# Changing a minibinder against 6-carboxy-5,6,7,8-tetrahydropterin synthase

The target is 6-carboxy-5,6,7,8-tetrahydropterin synthase.

Target sequence: MGSYYSTKRIGPISTGHRQWRDPGHCSYVHGYGRYVQFVFACTTLDDKMWVVDFGGLKGIRKWLEDQWDHRLLIASDDPLLDAFKALHEKGGINLHVMDVEKGWGPGIEASCKFVHDYIDPLIREQSENRCWVKRVEIWEHENNSAFYEGD

Starting binder: SEELRRAIQERMDTHRAIAADERYSDQGRKFASLAVEEIELALANPKYTLEEVEQFAQTLLQVIAIMYPPQ

In silico complex, binder last:
């Protein structure tokens, strides 16, 4: 009936992103340290009375770093995508293309879904469906965050 | 418009100045040279509007400020 929750915050991850749909100053690149916070959930604690074993989550930080650290995040439908790709191919920039058709994107809202879509299945598999990711939240400043909640 | 073309030229000139500025690392200077080349290719490509090319040029200056700042 009730649920148990635990949280894990990972960061900062140094990333830049461009939101091409914003007609104002937000179309420029923003370079921030992102903190990613997970809310893990279960209805039944494990035999140690835990939601998840935090020591078993070390791979998540490495995955986040591999995806985003020192990369420019850019939407797959950005009209400048080919220009950024040309620069990437010449070794000028590290790029991470976020597939908008999957509901992903370089802004923190859609980036939460990207992280949730990858991590939630791993948590469910690892726990034999006892646990899941309730929420992914991303902070880009101490005052700004967004989140995505799964089923 | 003529305003966007002037802004693009000013940003390219800023990249050219960075490419010659020894306060920047070898990587930063190389990036600035590549940026000029890619901005010129984008400007010549009818697929891009002048506003898009100006945004590209400004974005690349911001990448330099974040990833290749001067010493």
């Amino acid at each position: 009936m009730g649920s148990y929750y635990s949280t894990k915050r990972i960061g900062p991850i140094s990333t830049g992103h461009r939101q091409w749909r914003d007609p104002g100053h937000c179309s420029y690149v923003h370079g921030y340290g992102r903190y990613v916070q997970f809310v893990f959930a279960c209805t039944t604690l494990d035999d140690k009375m835990w939601v998840v074993d935090f020591g078993g989550l070390k791979g998540i930080r490495k995955w986040l770093e591999d995806q985003w650290d020192h990369r420019l995040l850019i939407a797959s439908d950005d009209p400048l995508l080919d220009a950024f790709k040309a620069l990437h191919e010449k070794g000028g920039i590290n790029l991470h293309v976020m597939d908008v058709e999957k509901g992903w994107g370089p802004g923190i809202e859609a980036s939460c879904k990207f992280v949730h879509d990858y991590i939630d299945p791993l948590i469910r598999e690892q726990s034999e469906n006892r646990c899941w990711v309730k929420r992914v939240e991303i902070w880009e400043h101490e005052n700004n965050s967004a989140f995505y909640e799964g089923d | 418009s003529e305003e966007l073309r002037r802004a693009i030229q000013e940003r390219m000139d800023t990249h050219r100045a960075i490419a010659a500025d020894e306060r920047y690392s070898d990587q930063g200077r190389k990036f600035a040279s590549l940026a000029v080349e890619e901005i010129e290719l984008a400007l010549a490509n009818p697929k891009y509007t002048l506003e898009e090319v100006e945004q590209f040029a400004q974005t690349l200056l911001q990448v330099i400020a974040i990833m290749y700042p001067p010493q």

All structures and changes in binding described here are computed predictions, not measurements.

## Round 1: Phe31Leu

The starting binder is our first template. Its Phe31, in helix 2, rests against the target's Leu87 and Gly92. The thing to know about Phe31Leu is that it greatly strengthens the predicted interaction.

Leucine keeps those partners, while the binder's Gln27 gains hydrogen bonds to the target backbone at Gly91 and Gly92, and its Lys30 reaches Gly91. Removing the rigid ring probably lets the helix settle closer to this loop. This variant becomes the template.

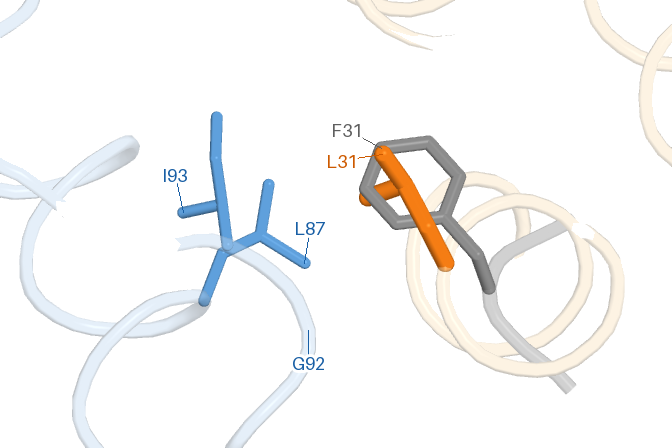
Phe31Leu, with the old side chain gray, the new one orange, and target Leu87, Gly92 and Ile93 blue. Here and below, any dashes link polar atoms that lie close in one sampled model; some don't hold up in repeat predictions, and the text doesn't count them.

## Round 2: Met67Phe

Binder Met67, in helix 3, touches the target's His70 and Arg71. Met67Phe is predicted to render the binder more potent at binding than the template.

The ring retains these contacts and adds target Thr15, suggesting that a broad aromatic face covers this patch better than a slender chain. Phe67 joins the template.

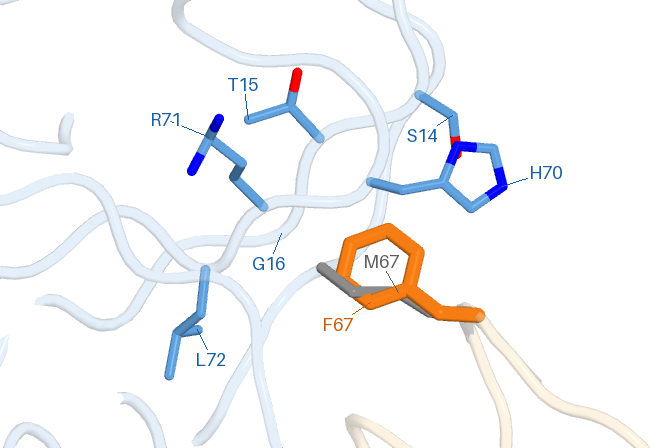
Met67Phe beside target Thr15, His70 and Arg71.

## Round 3: Gln62Asn

Binder Gln62, in helix 3, lies against target Tyr28 and Val29 and hydrogen-bonds to the Val29 backbone. My guess from the prediction is that Gln62Asn leaves binding about unchanged.

The shorter amide touches only Val29, without the hydrogen bond, and binder Ile66 loses its own contact with Val29. Glutamine's extra reach apparently adds little. The template stays.

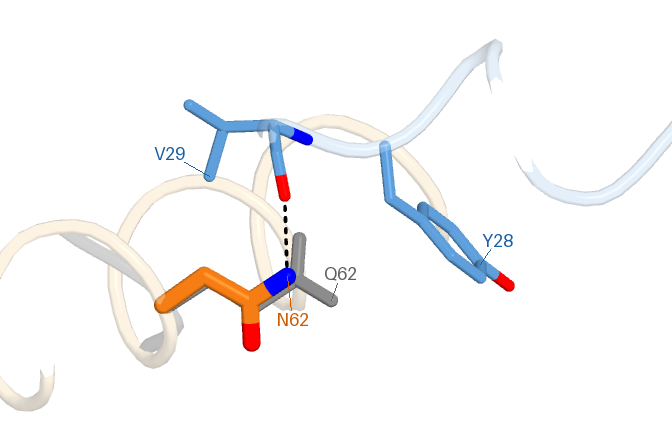
Gln62Asn beside target Tyr28 and Val29.

## Round 4: Leu34Ser and Phe67Asn

Binder Leu34, in helix 2, leans on target Lys90, while Phe67 covers target Thr15, His70 and Arg71. What to know about this pair is that it greatly weakens the modelled interaction.

Ser34 only grazes the target, and Asn67 retains just His70. Exchanging large hydrophobic side chains for small polar ones probably buries less surface, though the cost cannot be divided between the changes. Neither is kept.

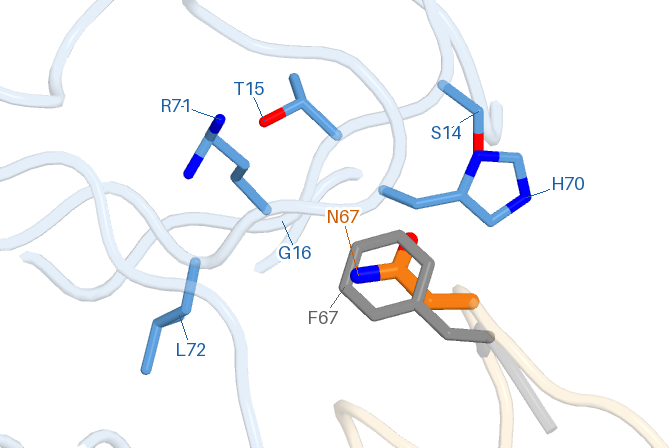
Phe67Asn near target Thr15, His70 and Arg71.

## Round 5: Gln55Tyr

Binder Gln55, in helix 3, hydrogen-bonds to target Arg18 and touches target Tyr28. Gln55Tyr is expected to make the binder less potent at binding than the template.

Tyrosine merely brushes the target's Arg18, Ser27 and Leu80. Its bulky ring seems unable to place a hydrogen-bond acceptor where the flexible amide does. The template keeps Gln55.

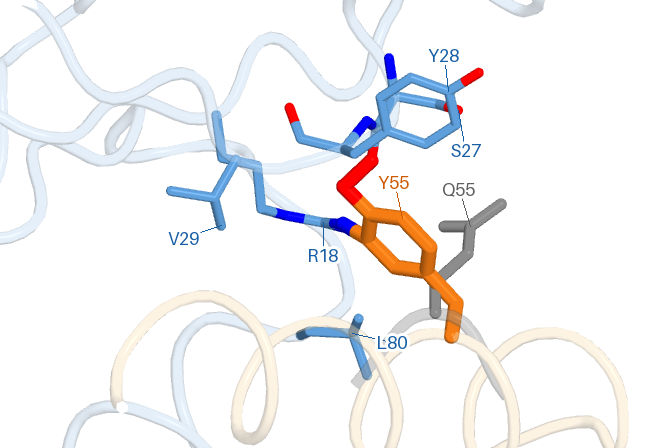
Gln55Tyr with target Arg18, Ser27, Tyr28 and Leu80.

## Round 6: Lys30Met and Leu60Tyr

Binder Lys30, in helix 2, contacts target Gly91, and Leu60, in helix 3, nestles against target Phe84 and Leu87. My reading of the prediction is that these changes weaken binding sharply.

Met30 scarcely reaches Gly91, Tyr60 loses Phe84, and binder Gln27 loses its hydrogen bond to target Gly92. A large ring with a polar tip may fit this hydrophobic patch poorly, but either change could be responsible. Both are dropped.

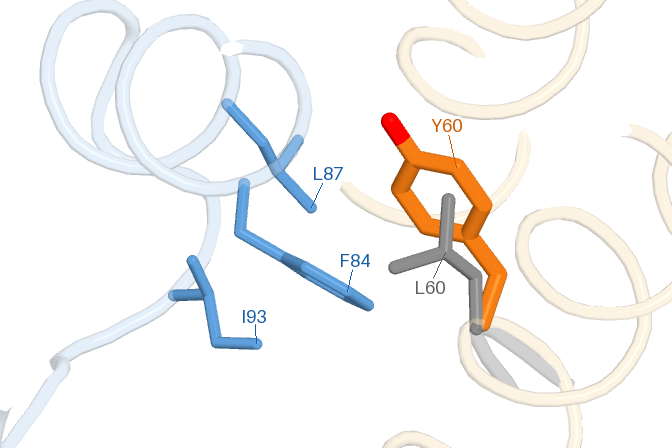
Leu60Tyr with target Phe84, Leu87 and Ile93.

## Round 7: Leu60Phe

Here binder Leu60, the neighbour of target Phe84 and Leu87, changes alone. The point about Leu60Phe is that it greatly weakens the computed interaction.

Phenylalanine keeps both partners and adds target Ile93, but binder Phe56 loses Leu87. The ring may crowd a space that leucine already fills, so added contact need not mean better fit. Leu60 stays.

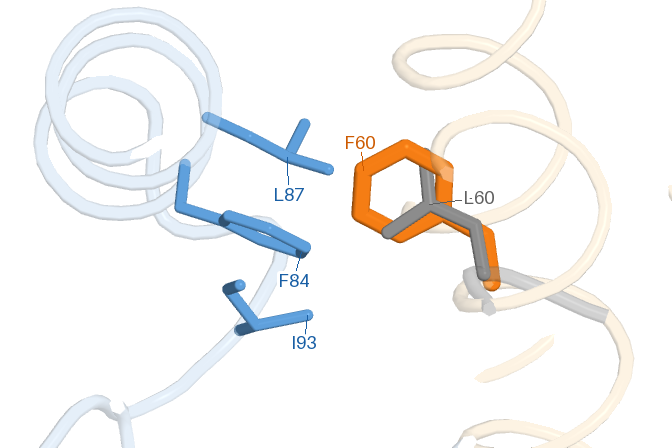
Leu60Phe beside target Phe84, Leu87 and Ile93.

## Round 8: Ala35Ile and Gln55Leu

Binder Ala35, in helix 2, hardly reaches target Leu87, while Gln55 engages target Arg18 and Tyr28. Together, the changes are predicted to render the binder far less potent at binding than the template.

Ile35 now presses on Leu87, but binder Leu31 loses that contact, which hints at competition for space. Leu55 cannot hydrogen-bond to Arg18 and also gives up Tyr28. Either effect could matter, and neither change is carried forward.

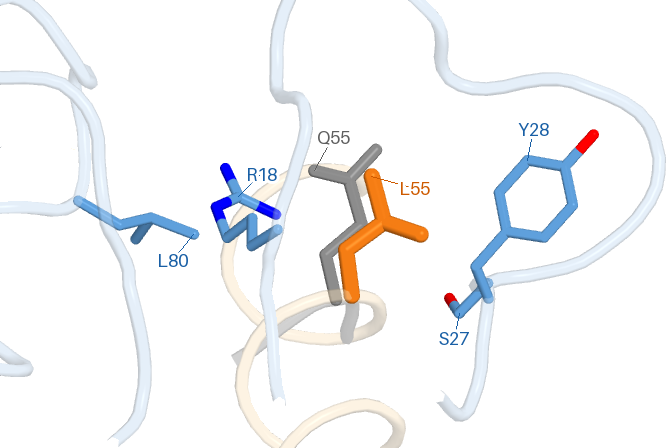
Gln55Leu near target Arg18, Ser27 and Tyr28.

## Round 9: Glu54Val and Phe56Asp

In binder helix 3, Glu54 hydrogen-bonds to target Tyr28, and Phe56 spans target Leu80, Ala83, Phe84 and Leu87. My guess, following the model, is that the pair leaves binding roughly unchanged.

Val54 has no lasting contact, and Asp56 holds only Leu80. Binder Glu38 reaches target Ala83 but loses its salt bridge to target Lys90. The contacts do not explain why such losses are tolerated. The template stands.

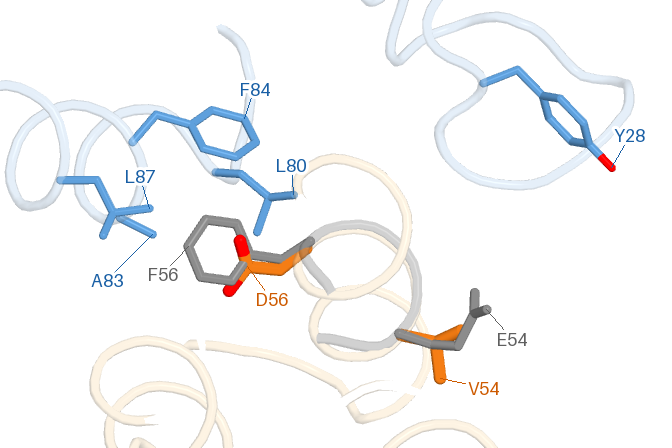
Glu54Val and Phe56Asp with target Tyr28, Leu80, Ala83, Phe84 and Leu87.

## Round 10: Tyr48Trp

Tyr48, in a binder loop, rests on target Leu80. The thing to know about Tyr48Trp is that it weakens the predicted interaction.

Tryptophan adds target Ala83, but binder Phe56 loses Leu80 and binder Gln55 loses its hydrogen bond to target Arg18. The larger ring may nudge helix 3 out of position. We keep Tyr48.

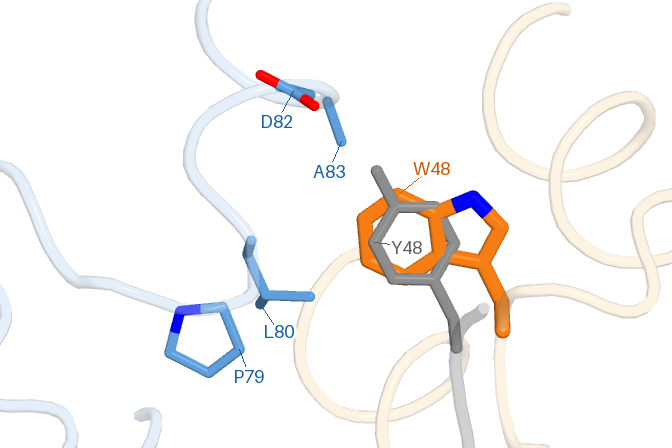
Tyr48Trp beside target Leu80 and Ala83.

## Round 11: Leu31Met

In the template, Leu31 sits among target Leu87, Gly92 and Ile93. Leu31Met is expected to leave the binder about equally potent at binding.

Methionine keeps Gly92 and Ile93 but not Leu87. Gains elsewhere, including a hydrogen bond from binder Tyr48 to the target's Ala83 backbone, may compensate. The site seems to accept either aliphatic chain more readily than the original ring. Leu31 remains.

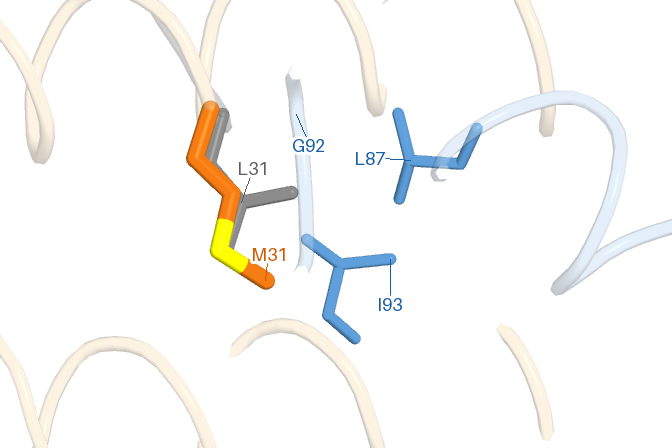
Leu31Met with target Leu87, Gly92 and Ile93.

## Round 12: Leu60Phe and Phe67Thr

Binder Leu60 meets target Phe84 and Leu87, and binder Phe67 meets target Thr15, His70 and Arg71. My expectation from the model is that this pair weakens binding severely.

Phe60 again adds target Ile93, while Thr67 finds no stable partner and binder Gln27 loses its hydrogen bonds to the target backbone. Leu60Phe is already very costly alone, so threonine's share is unclear. The template is unchanged.

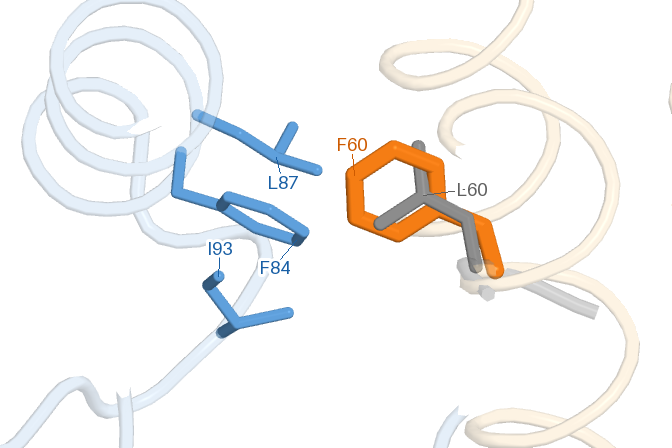
Leu60Phe near target Phe84, Leu87 and Ile93.

## Round 13: Phe67Val

Now only binder Phe67 changes, over target Thr15, His70 and Arg71. What matters about Phe67Val is that it weakens the computed interaction.

Valine reaches His70 alone, and binder Gln55 loses its hydrogen bond to target Arg18. With methionine and valine both trailing phenylalanine, this site appears to reward breadth as well as hydrophobicity. Phe67 stays.

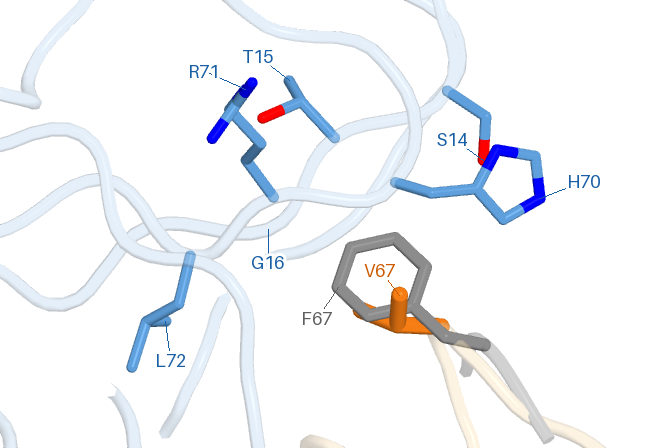
Phe67Val beside target Thr15, His70 and Arg71.

## Round 14: Lys47Arg

Lys47, in the binder loop, forms a salt bridge with target Asp82. Lys47Arg is predicted to leave the binder about as potent at binding as the template.

Arginine makes the same bridge, so either positive side chain seems adequate. The template retains lysine.

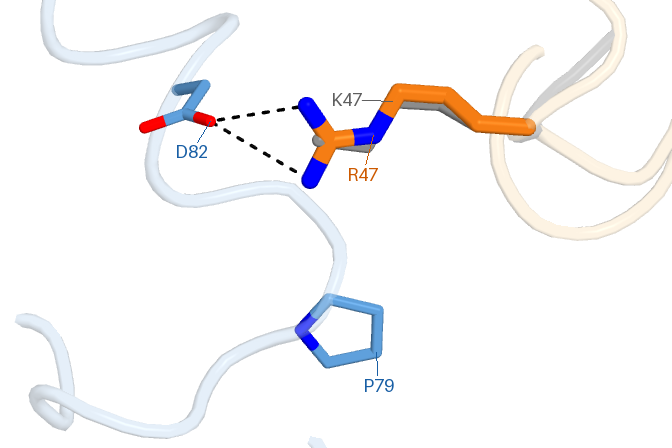
Lys47Arg with target Pro79 and Asp82.

## Round 15: Tyr48Phe and Phe56Val

Binder Tyr48 and Phe56 share target Leu80, and Phe56 extends to target Ala83, Phe84 and Leu87. My guess from the prediction is that these changes weaken binding greatly.

Both new residues touch only Leu80, and binder Leu31 loses Leu87. It is tempting to blame the missing ring at 56, yet aspartate is tolerated there alongside Glu54Val. Valine's branched shape, which suits helices poorly, or the loss of the Tyr48 hydroxyl may contribute. Neither change is kept.

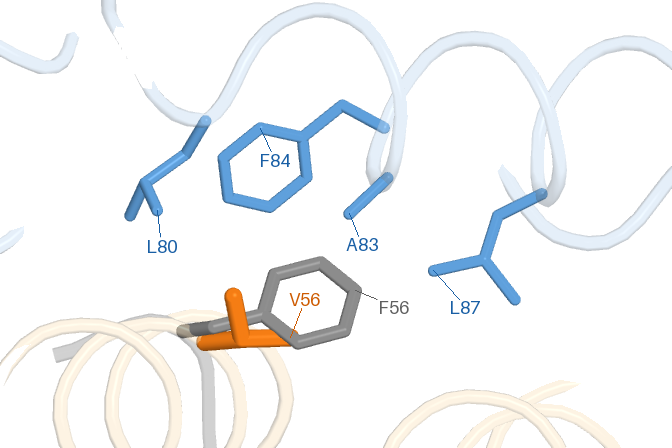
Phe56Val with target Leu80, Ala83, Phe84 and Leu87.

## Round 16: Thr59Ser and Gln62Asn

In binder helix 3, Thr59 touches target Val29 and Phe84, while Gln62 contacts target Tyr28 and Val29 and hydrogen-bonds to the latter's backbone. The thing to know about this pair is that it strengthens the predicted interaction.

Ser59 and Asn62 both hydrogen-bond to the Val29 backbone. Binder Val63 shifts onto Val29, and binder Ile66 onto target His30. Smaller polar side chains may let the helix approach this backbone more closely. Gln62Asn alone is neutral, so serine probably matters, either by itself or in partnership. Both changes enter the template.

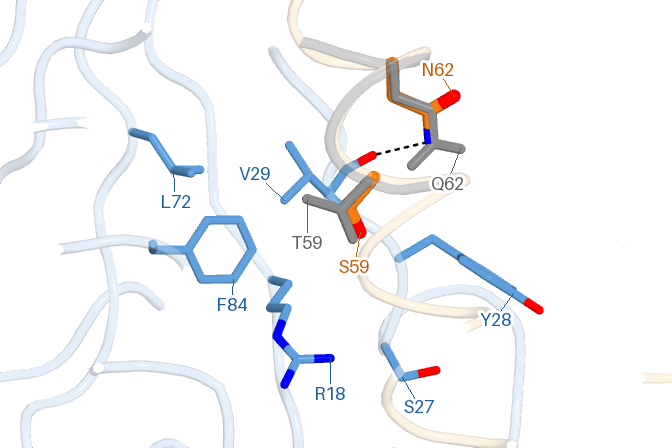
Thr59Ser and Gln62Asn with target Tyr28, Val29 and Phe84.

## What the target wants from a binder

The best design carries Phe31Leu, Thr59Ser, Gln62Asn and Met67Phe. It is predicted to bind far better than the start, with a confidently modelled interface.

Final binder: SEELRRAIQERMDTHRAIAADERYSDQGRKLASLAVEEIELALANPKYTLEEVEQFAQSLLNVIAIFYPPQ

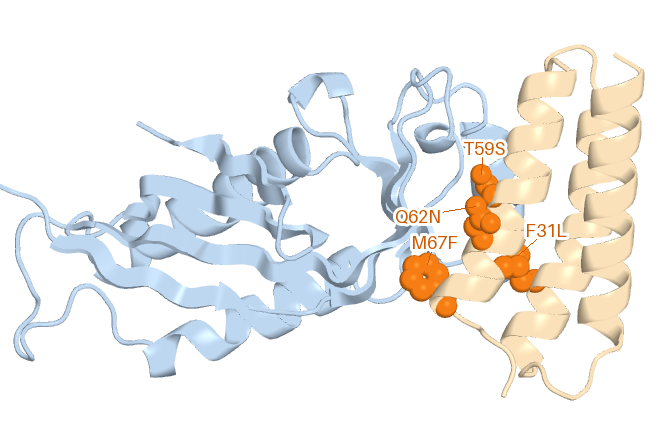
The whole final complex, with the target pale blue, the binder pale orange and side chains that differ from the start as orange spheres.

The predictions favor hydrophobic side chains matched to the available space. Around target Leu87, that means leucine or methionine at binder position 31 and leucine at 60. Over target Thr15, His70 and Arg71, it means phenylalanine at 67.

They also favor well-placed polar groups on the binder: Gln55 facing target Arg18, and Ser59 with Asn62 facing the target's Val29 backbone. Binder Gln27, never varied, bonds to the backbone of target Gly91 and Gly92, and either lysine or arginine at 47 pairs with target Asp82.

In the binder, the predictions argue against aromatic rings at 31 and 60, tryptophan at 48, tyrosine at 55 and small residues at 67. Phe56 makes broad contact, but whether it is needed remains unsettled.